Mutating an antibody against an Acinetobacter ABM domain protein

The target is an ABM domain-containing protein from Acinetobacter.

Target sequence (residues named without a prefix): MVKLSGQLICESEQELNIVIKCLPEHIKLTRQEQGCVSFEVKQSQNPLIWDVHEVFENRQSFENHQRRISGSVWGIKTQHIQRLYEITLD

Starting antibody Fv (heavy chain H:, light chain L:, each numbered sequentially): VH: QVQLVQSGAEVKKPGASVKVSCKASGYNIRLSLMNWMRQAPGQGLEWMGWILPFAGRTKYADKFQGRVTFTLDTSISTAYMELSRLRSDDTAVYYCARFNRYTNALDYWGQGTLVTVSS VL: DVVMTQSPLSLPVTLGQPASISCRSSQSLDLLLGYGHLHWYLQKPGQSPQLLIYKISDRFSGVPDRFSGSGSGTDFTLKISRVEAEDVGVYYCMQNLMTPYTFGQGTKLEIK

Structure prediction before any mutation:
């Protein structure tokens, strides 16, 4: 299993609005990917901070996800928003 | 110009606590992670953890669990690292360093604070 | 923990000659595309570490172009095309993909 947890950290209302606008489709597409066990992105008590939890079946499915998002609307529009992630390989 | 200025050297006895300060200038301390590292004499660098300022979130390396606390006072742009129940193997130079989201790296470091723990 | 292993640990170099430092991680650092998680630092004698190369191959501001970084997966290299006296110090690779963040043991570069 590959597990990712952490935070997506917006530094402005503009960045927050990008996340709010793009996130629904990103979640939908990610949950449809083969090997996606779970995918949750939830706004924290601090509205600029989003808690991220992802579980993929194996390294290959996680790498496929990374390749898909790098060229996606989500990947392009959010590429400079700070990510503070931890990855665990089982 | 980004600058991190740390408090002066300290000598402590085993069992005591130390609180090292790191004053930031040239950027908004609220928006960047502050990381803490240490370096024992003649040894390599060891990461201790980070604090995310305005969210009050922290991450500590497991070996320091229960002994280290990171805090922040944004009104004076200062981060703090407090290490308790000091042991002789805690003798080290302690560094603060700023995380930069564009480089994904620790781009500016404080000058270091020597903490000597001896009986 | 991800173990970072540097080679060599001691690197005596003749002034003006090239130098190469190897860094190997115990796990792949390629898992998050677009976010390089391997960085190089130089700690000059008596100084704090300074960022040299970030995201594997990008030079930090003010770093001369004789410094270059390369690699992927678990194998990374820092090269100095022509060593100068100001390059003396200890070089560290560092990963920040997985906590605890970890540094290599250091490579002490000296002019012989």
């Amino acid at each position: 299993m590959v597990k990712l947890s952490g935070q997506l950290i917006c530094e402005s209302e503009q960045e927050l609005n990008i996340v709010i606008k793009c996130l629904p489709e990103h979640i939908k597409l990610t949950r449809q990917e083969q090997g996606c066990v779970s995918f949750e992105v939830k706004q924290s008590q601090n509205p600029l901070i989003w808690d991220v939890h992802e579980v993929f079946e194996n390294r290959q499915s996680f790498e496929n996800h990374q390749r898909r998002i790098s060229g996606s609307v989500w990947g392009i529009k959010t590429q400079h928003i700070q990510r503070l992630y931890e990855i665990t390989l089982d | 110009q980004v600058q991190l200025v740390q408090s002066g050297a300290e000598v402590k006895k085993p069992g005591a606590s130390v609180k090292v300060s790191c004053k930031a200038s040239g950027y908004n301390i609220r928006l960047s992670l502050m990381n803490w590292m240490r370096q024992a004499p003649g040894q390599g660098l060891e990461w201790m953890g980070w604090i995310l300022p305005f969210a009050g979130r922290t991450k500590y390396a497991d070996k320091f669990q229960g002994r280290v606390t990171f805090t922040l006072d944004t009104s004076i742009s200062t981060a703090y690292m407090e290490l308790s129940r000091l042991r002789s193997d805690d003798t080290a130079v302690y560094y603060c360093a700023r995380f930069n989201r564009y480089t994904n790296a620790l781009d500016y470091w404080g000058q270091g604070t020597l903490v000597t723990v001896s009986s | 923990d991800v173990v970072m292993t540097q080679s060599p640990l001691s690197l005596p170099v003749t002034l003006g000659q090239p130098a190469s430092i190897s860094c190997r991680s115990s796990q792949s650092l390629d898992l998050l595309l677009g976010y390089g998680h391997l960085h190089w630092y130089l700690q000059k004698p008596g100084q704090s570490p300074q960022l040299l190369i970030y995201k594997i191959s990008d030079r930090f501001s003010g770093v001369p172009d004789r410094f270059s970084g390369s690699g992927s997966g678990t194998d990374f290299t820092l090269k100095i095309s022509r060593v100068e006296a100001e390059d003396v110090g200890v070089y560290y690779c560092m990963q920040n993909l997985m906590t605890p963040y970890t540094f290599g043991q250091g490579t002490k570069l000296e002019i012989k």

All structures and binding changes here are computational predictions, and none has been checked by measurement.

Q: How does H:Phe54His + H:Arg101Lys + L:Ser28Gln compare with the starting design, our first parent?

A: It is predicted to be neutral, so the parent stays. H:Lys101 keeps arginine's positive charge and its salt bridges to Glu11 and Glu15, and L:Gln28 still hydrogen-bonds to Arg59. H:His54 gives up packing against Ile9 and Ile49 but makes a backbone hydrogen bond with Asn46.

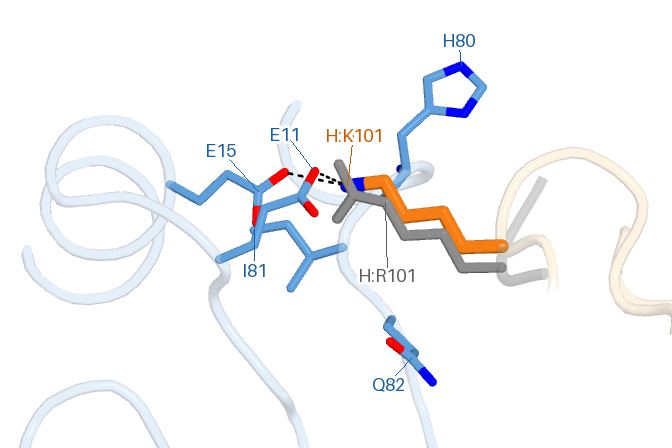
H:Arg101Lys beside Glu11, Glu15 and His80, with the old side chain gray, the new one orange and target residues blue. Throughout, dashed lines are the polar contacts of just the one model drawn; the description keeps to bonds found in a majority of the models.

Q: What does H:Trp50Lys + L:Tyr35Glu do?

A: Predicted affinity falls sharply. In the parent, H:Trp50 rests on Leu84, and L:Tyr35 packs against and hydrogen-bonds to Arg83. The mutant cannot be placed reliably on the target. Charged side chains may be poor substitutes for these broad aromatic surfaces.

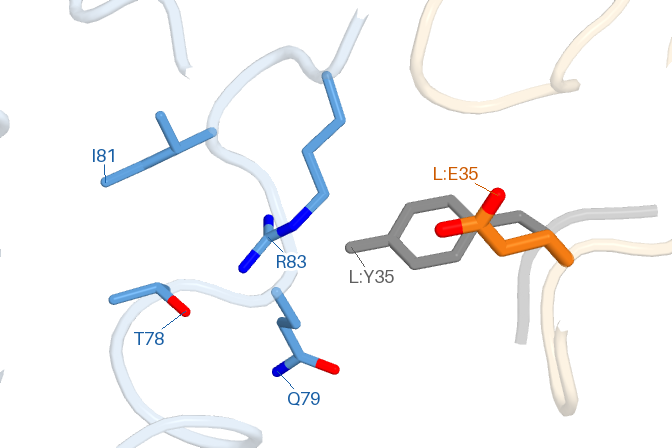
L:Tyr35Glu near Gln79 and Arg83.

Q: How does H:Arg101Lys + H:Thr103Val fare?

A: It ranks better and becomes the parent. Like arginine, H:Lys101 pairs with Glu11 and Glu15 and hydrogen-bonds to the His80 backbone. Neither threonine nor valine at H:103 touches the target consistently, and L:Leu32 loses contact with Tyr85, so the contacts do not explain the gain.

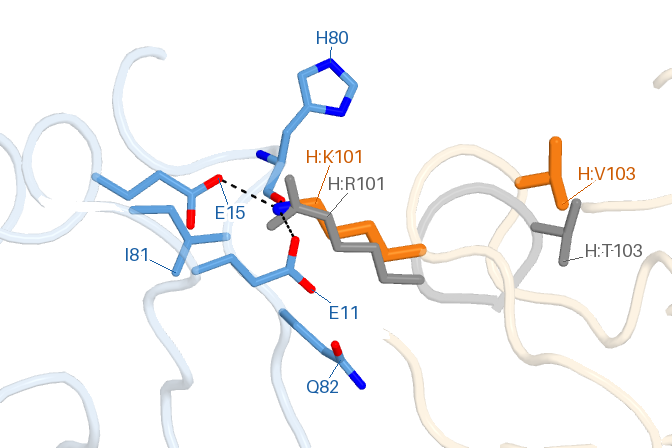
H:Arg101Lys + H:Thr103Val with Glu11, Glu15, His80 and Gln82.

Q: What about H:Leu33Phe + H:Lys101Val?

A: This mutant ranks far worse, with no dependable model of the complex. Valine has neither the charge nor the reach that lysine uses at Glu11 and Glu15. Phenylalanine might also crowd the spot where H:Leu33 meets Gln82 and Leu84.

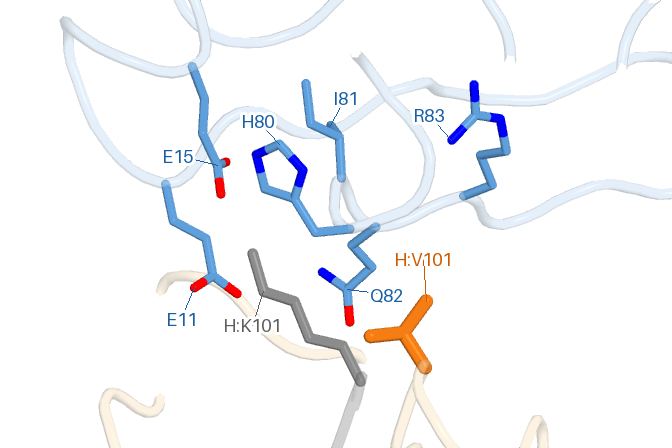
H:Lys101Val near Glu11, Glu15 and Gln82.

Q: What happens with L:Leu32Gln + L:Tyr35Met?

A: Predicted affinity decreases. L:Leu32 sits against the hydrophobic Phe62 and Ile87, whereas polar glutamine only grazes Gln66, Arg83 and Tyr85. L:Met35 lacks tyrosine's hydroxyl and loses the hydrogen bond to Arg83. Either loss could be responsible.

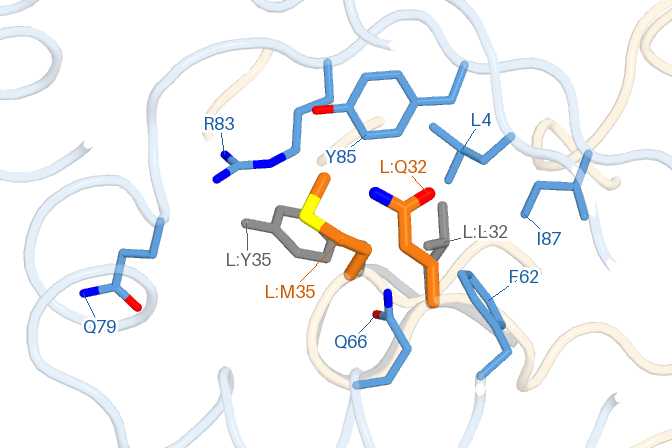
L:Leu32Gln + L:Tyr35Met with Phe62, Arg83, Tyr85 and Ile87.

Q: Where does H:Arg57Ser + L:Leu31Phe rank?

A: It ranks worse. H:Arg57 lies against Gln7 and pairs with Asp51, while serine makes no lasting contact. L:Phe31 keeps leucine's contacts with Ile87 and Leu89 and adds Arg59 and Phe62. Leaving H:57 without a partner may outweigh this, or the larger ring may fit awkwardly.

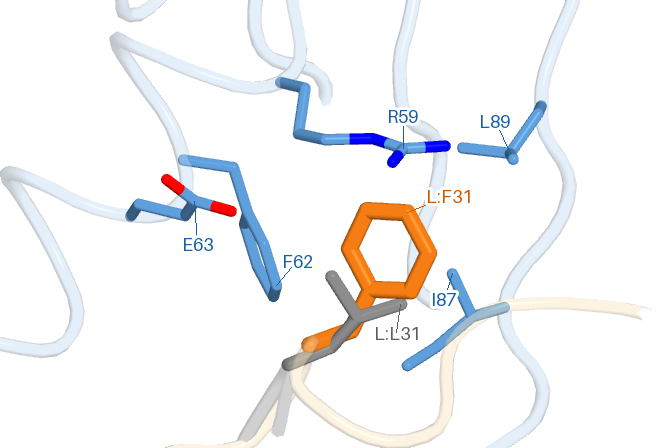
L:Leu31Phe among Arg59, Phe62, Ile87 and Leu89.

Q: And H:Tyr102Asn + L:Tyr35Asn?

A: The pair is predicted to be deleterious. The shorter asparagines keep neither H:Tyr102's packing on His80 nor L:Tyr35's hydrogen bond to Arg83. Nearby, H:Phe99 leaves Gln82, and H:Lys101 loses Glu15 and the His80 backbone, suggesting that the heavy chain's third binding loop loosens.

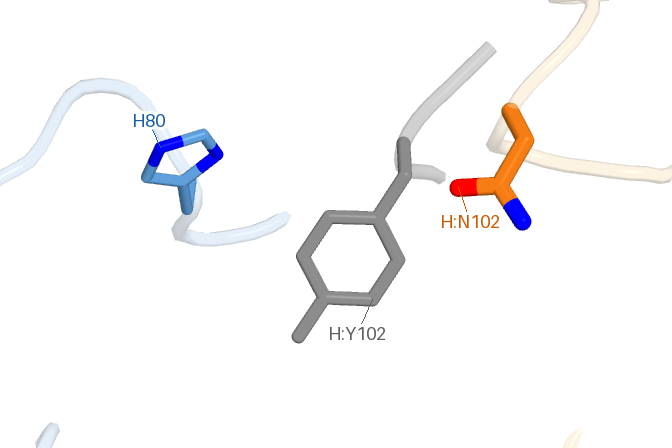
H:Tyr102Asn beside His80.

Q: What is the effect of H:Phe99Asn + H:Lys101Ile?

A: Predicted affinity is much lower, and the bound arrangement is uncertain. The mutations remove the ring that lies against Gln82 and the charge that pairs with Glu11 and Glu15. Hydrophobic isoleucine is probably a poor match for that acidic patch.

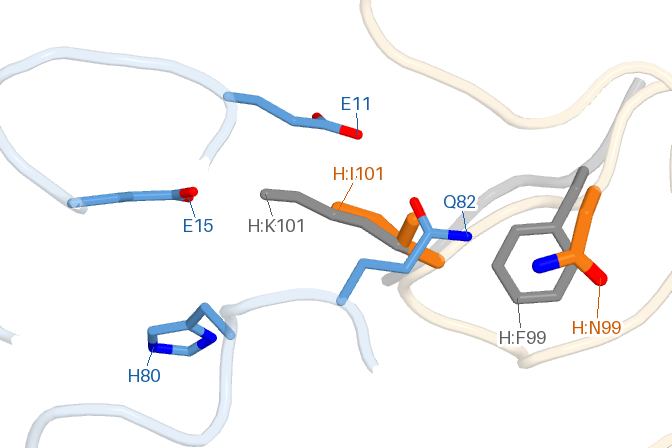
H:Phe99Asn + H:Lys101Ile with Glu11, Glu15, His80 and Gln82.

Q: How does H:Lys101Asn + L:Tyr35Glu do?

A: It ranks far worse, again without a trustworthy complex. Asparagine is polar but cannot form lysine's salt bridges to Glu11 and Glu15. Glutamate could in principle pair with L:Tyr35's partner, Arg83, but nothing in either mutant carrying it suggests a benefit.

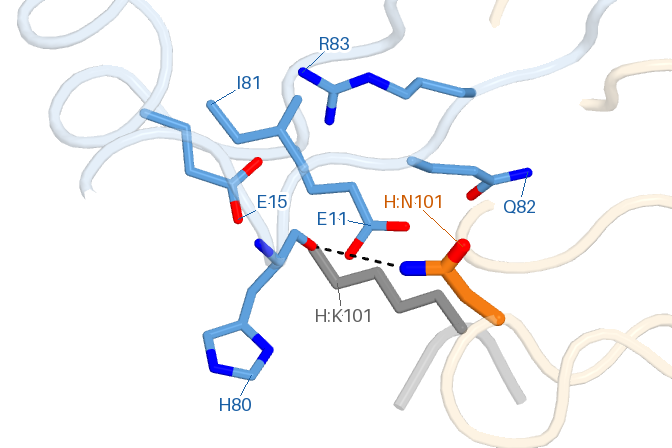
H:Lys101Asn near Glu11, Glu15 and His80.

Q: What comes of H:Tyr102Ser + L:Gln27Arg?

A: Predicted affinity falls. Serine loses tyrosine's contact with His80, and H:Phe99 again comes away from Gln82. Both glutamine and arginine at L:27 merely brush Leu89, so the missing ring is the likelier cause.

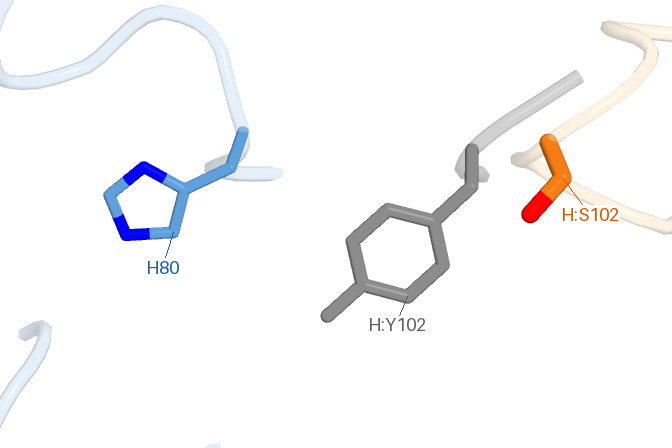
H:Tyr102Ser beside His80.

Q: How does H:Leu31Lys + H:Phe54Asn compare?

A: It ranks about the same and is not kept. Position H:31 only skims Glu11 with either residue. H:Asn54 trades phenylalanine's packing on Ile9 and Leu48 for a faint touch on Asn46, while H:Ala55 loses Ile49 and H:Tyr102 loses His80. The contacts do not show why this costs so little.

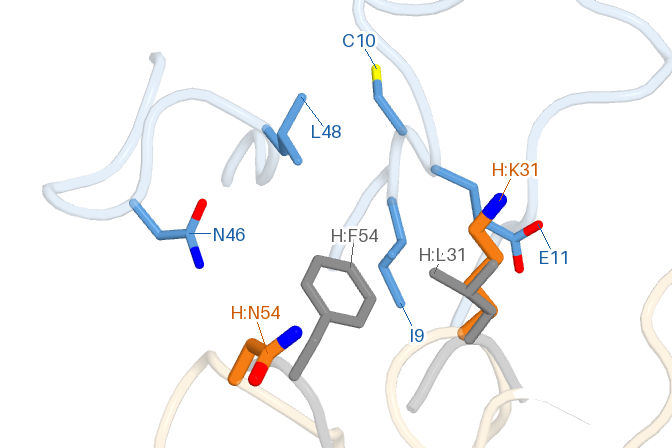
H:Leu31Lys + H:Phe54Asn with Ile9, Glu11, Asn46 and Leu48.

Q: What about H:Lys101Tyr + L:Met98Trp?

A: This is predicted to be strongly deleterious, and no reliable binding mode emerges. Tyrosine cannot replace lysine's charge at Glu11 and Glu15, and tryptophan adds bulk where L:Met98 only grazes Ile87. Every mutant so far with an uncharged H:101 ranks far worse, which implicates the charge, though each carries another mutation.

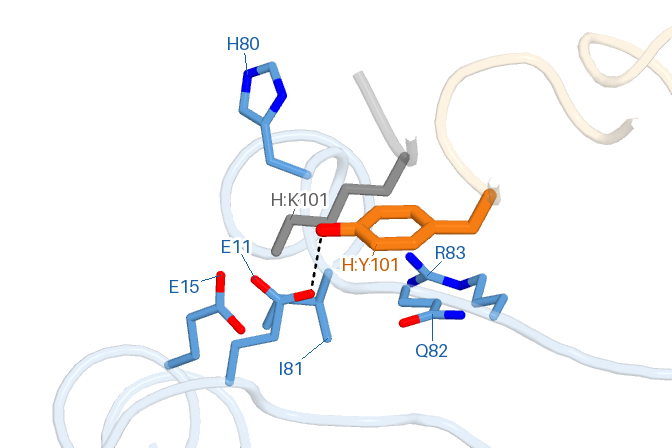
H:Lys101Tyr near Glu11, Glu15 and His80.

Q: What does H:Trp50Ile + H:Arg57His + L:Thr99Tyr do?

A: Predicted affinity is lower. H:Ile50 hardly reaches Leu84, which tryptophan covers, and H:His57 meets Ile49 instead of Gln7 and Asp51. L:Tyr99 lies along Leu84, Tyr85 and Glu86 but lacks threonine's hydrogen bond to Glu86. H:Lys101 also loses its bond to the His80 backbone, and L:Leu32 leaves Phe62. The new packing apparently fails to cover these losses.

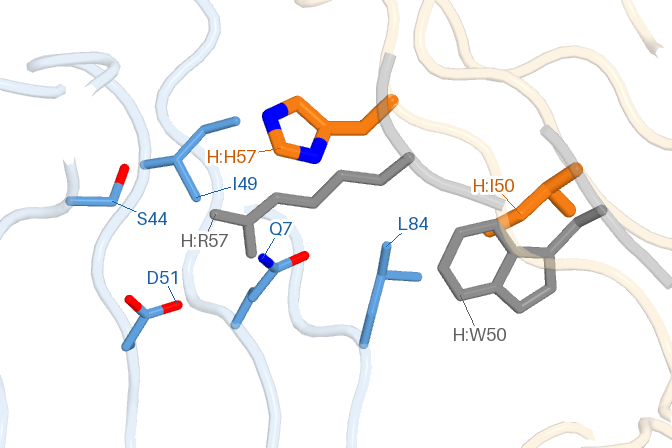
H:Trp50Ile + H:Arg57His with Gln7, Ile49, Asp51 and Leu84.

Q: How does H:Leu33Thr + H:Ala55Val + H:Arg57Leu fare?

A: Predicted affinity rises, and this mutant becomes the parent. H:Val55 keeps alanine's contact with Ile49 and also reaches Ile9. H:Leu57 stays against Gln7 without the Asp51 salt bridge, and L:Tyr35 picks up Gln79. Meanwhile, H:Thr33 only brushes Gln82 and Leu84, H:Phe99 leaves Gln82, and H:Lys101 stops packing against Glu11. Added hydrophobic contact may outweigh the losses, but no single mutation can be credited.

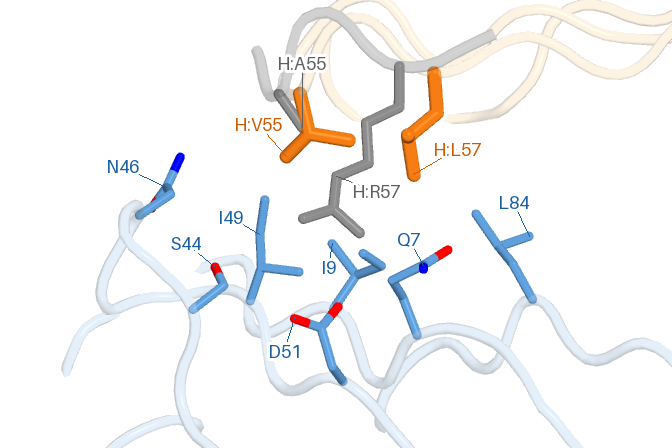
H:Ala55Val + H:Arg57Leu with Gln7, Ile9, Ile49 and Asp51.

Q: What happens with H:Tyr102Arg + L:Leu31Asp + L:Thr99Asn?

A: Predicted affinity decreases steeply. H:Arg102 loses the packing on His80, and L:Asp31 loses leucine's contacts with Arg59, Phe62 and Leu89, plausibly because a short, charged side chain suits this largely hydrophobic patch poorly. H:Lys101 also loses Glu15, and L:Leu33 its backbone hydrogen bond with Gln66. L:Asn99 preserves threonine's contacts with Glu86, making it the least likely cause.

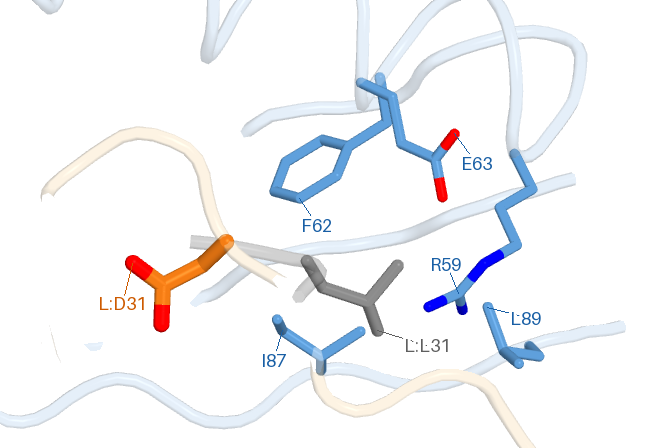
L:Leu31Asp among Arg59, Phe62, Glu63 and Leu89.

Q: Where does H:Thr33Leu + H:Phe54His rank?

A: It ranks better and is carried forward. The restored H:Leu33 packs against Leu84, and H:Phe99 regains Gln82. H:His54 leaves phenylalanine's partners, Ile9 and Leu48, to lie against Glu11 and hydrogen-bond to the Cys10 backbone, a bond that a phenyl ring cannot make. Either mutation may drive the gain, which comes despite L:Tyr35 losing Gln79 and L:Leu97 losing Ile87.

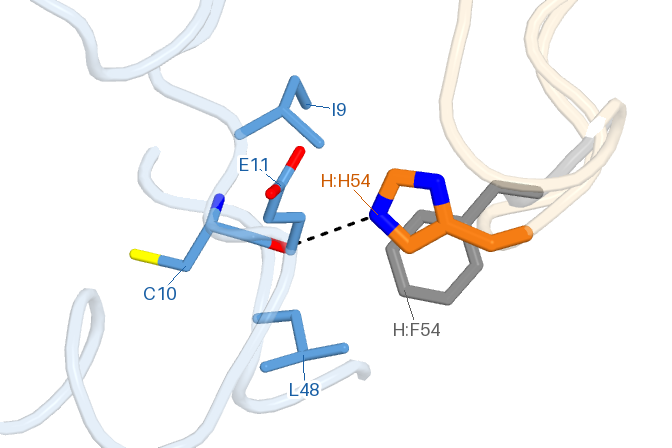
H:Phe54His with Ile9, Cys10, Glu11 and Leu48.

This last mutant is the best design overall. It ranks far better than the start, has a confidently predicted interface, and carries H:Phe54His + H:Ala55Val + H:Arg57Leu + H:Arg101Lys + H:Thr103Val.

Final sequence: VH: QVQLVQSGAEVKKPGASVKVSCKASGYNIRLSLMNWMRQAPGQGLEWMGWILPHVGLTKYADKFQGRVTFTLDTSISTAYMELSRLRSDDTAVYYCARFNKYVNALDYWGQGTLVTVSS VL: DVVMTQSPLSLPVTLGQPASISCRSSQSLDLLLGYGHLHWYLQKPGQSPQLLIYKISDRFSGVPDRFSGSGSGTDFTLKISRVEAEDVGVYYCMQNLMTPYTFGQGTKLEIK

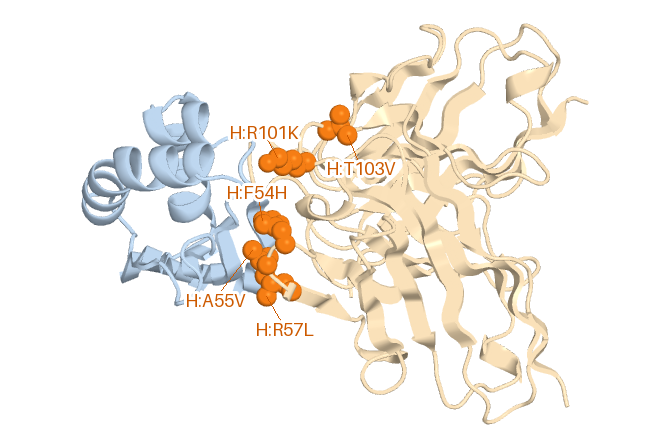
The final complex, with the target pale blue, the binder pale orange and side chains that differ from the start as orange spheres.

Because the mutations always come in groups, the preferences at single positions are inferences. The predictions most clearly favor a long, positively charged side chain at H:101, facing Glu11 and Glu15. They also favor aromatic rings at H:Tyr102 against His80, H:Trp50 against Leu84 and L:Tyr35, which hydrogen-bonds to Arg83.

The patch around Phe62, Ile87 and Leu89 appears to want leucines at L:31 and L:32, just as Ile9 and Ile49 suit H:Val55 and Leu84 suits H:Leu33. H:Lys59 and L:Thr99 supply polar partners for Glu86. Position H:54 is tolerant, with histidine in the best design, and the salt bridge from H:57 seems dispensable.

The predictions argue against removing the charge at H:101, replacing the contacting tyrosines or tryptophan with non-aromatic residues, and putting polar or charged side chains at L:31 or L:32.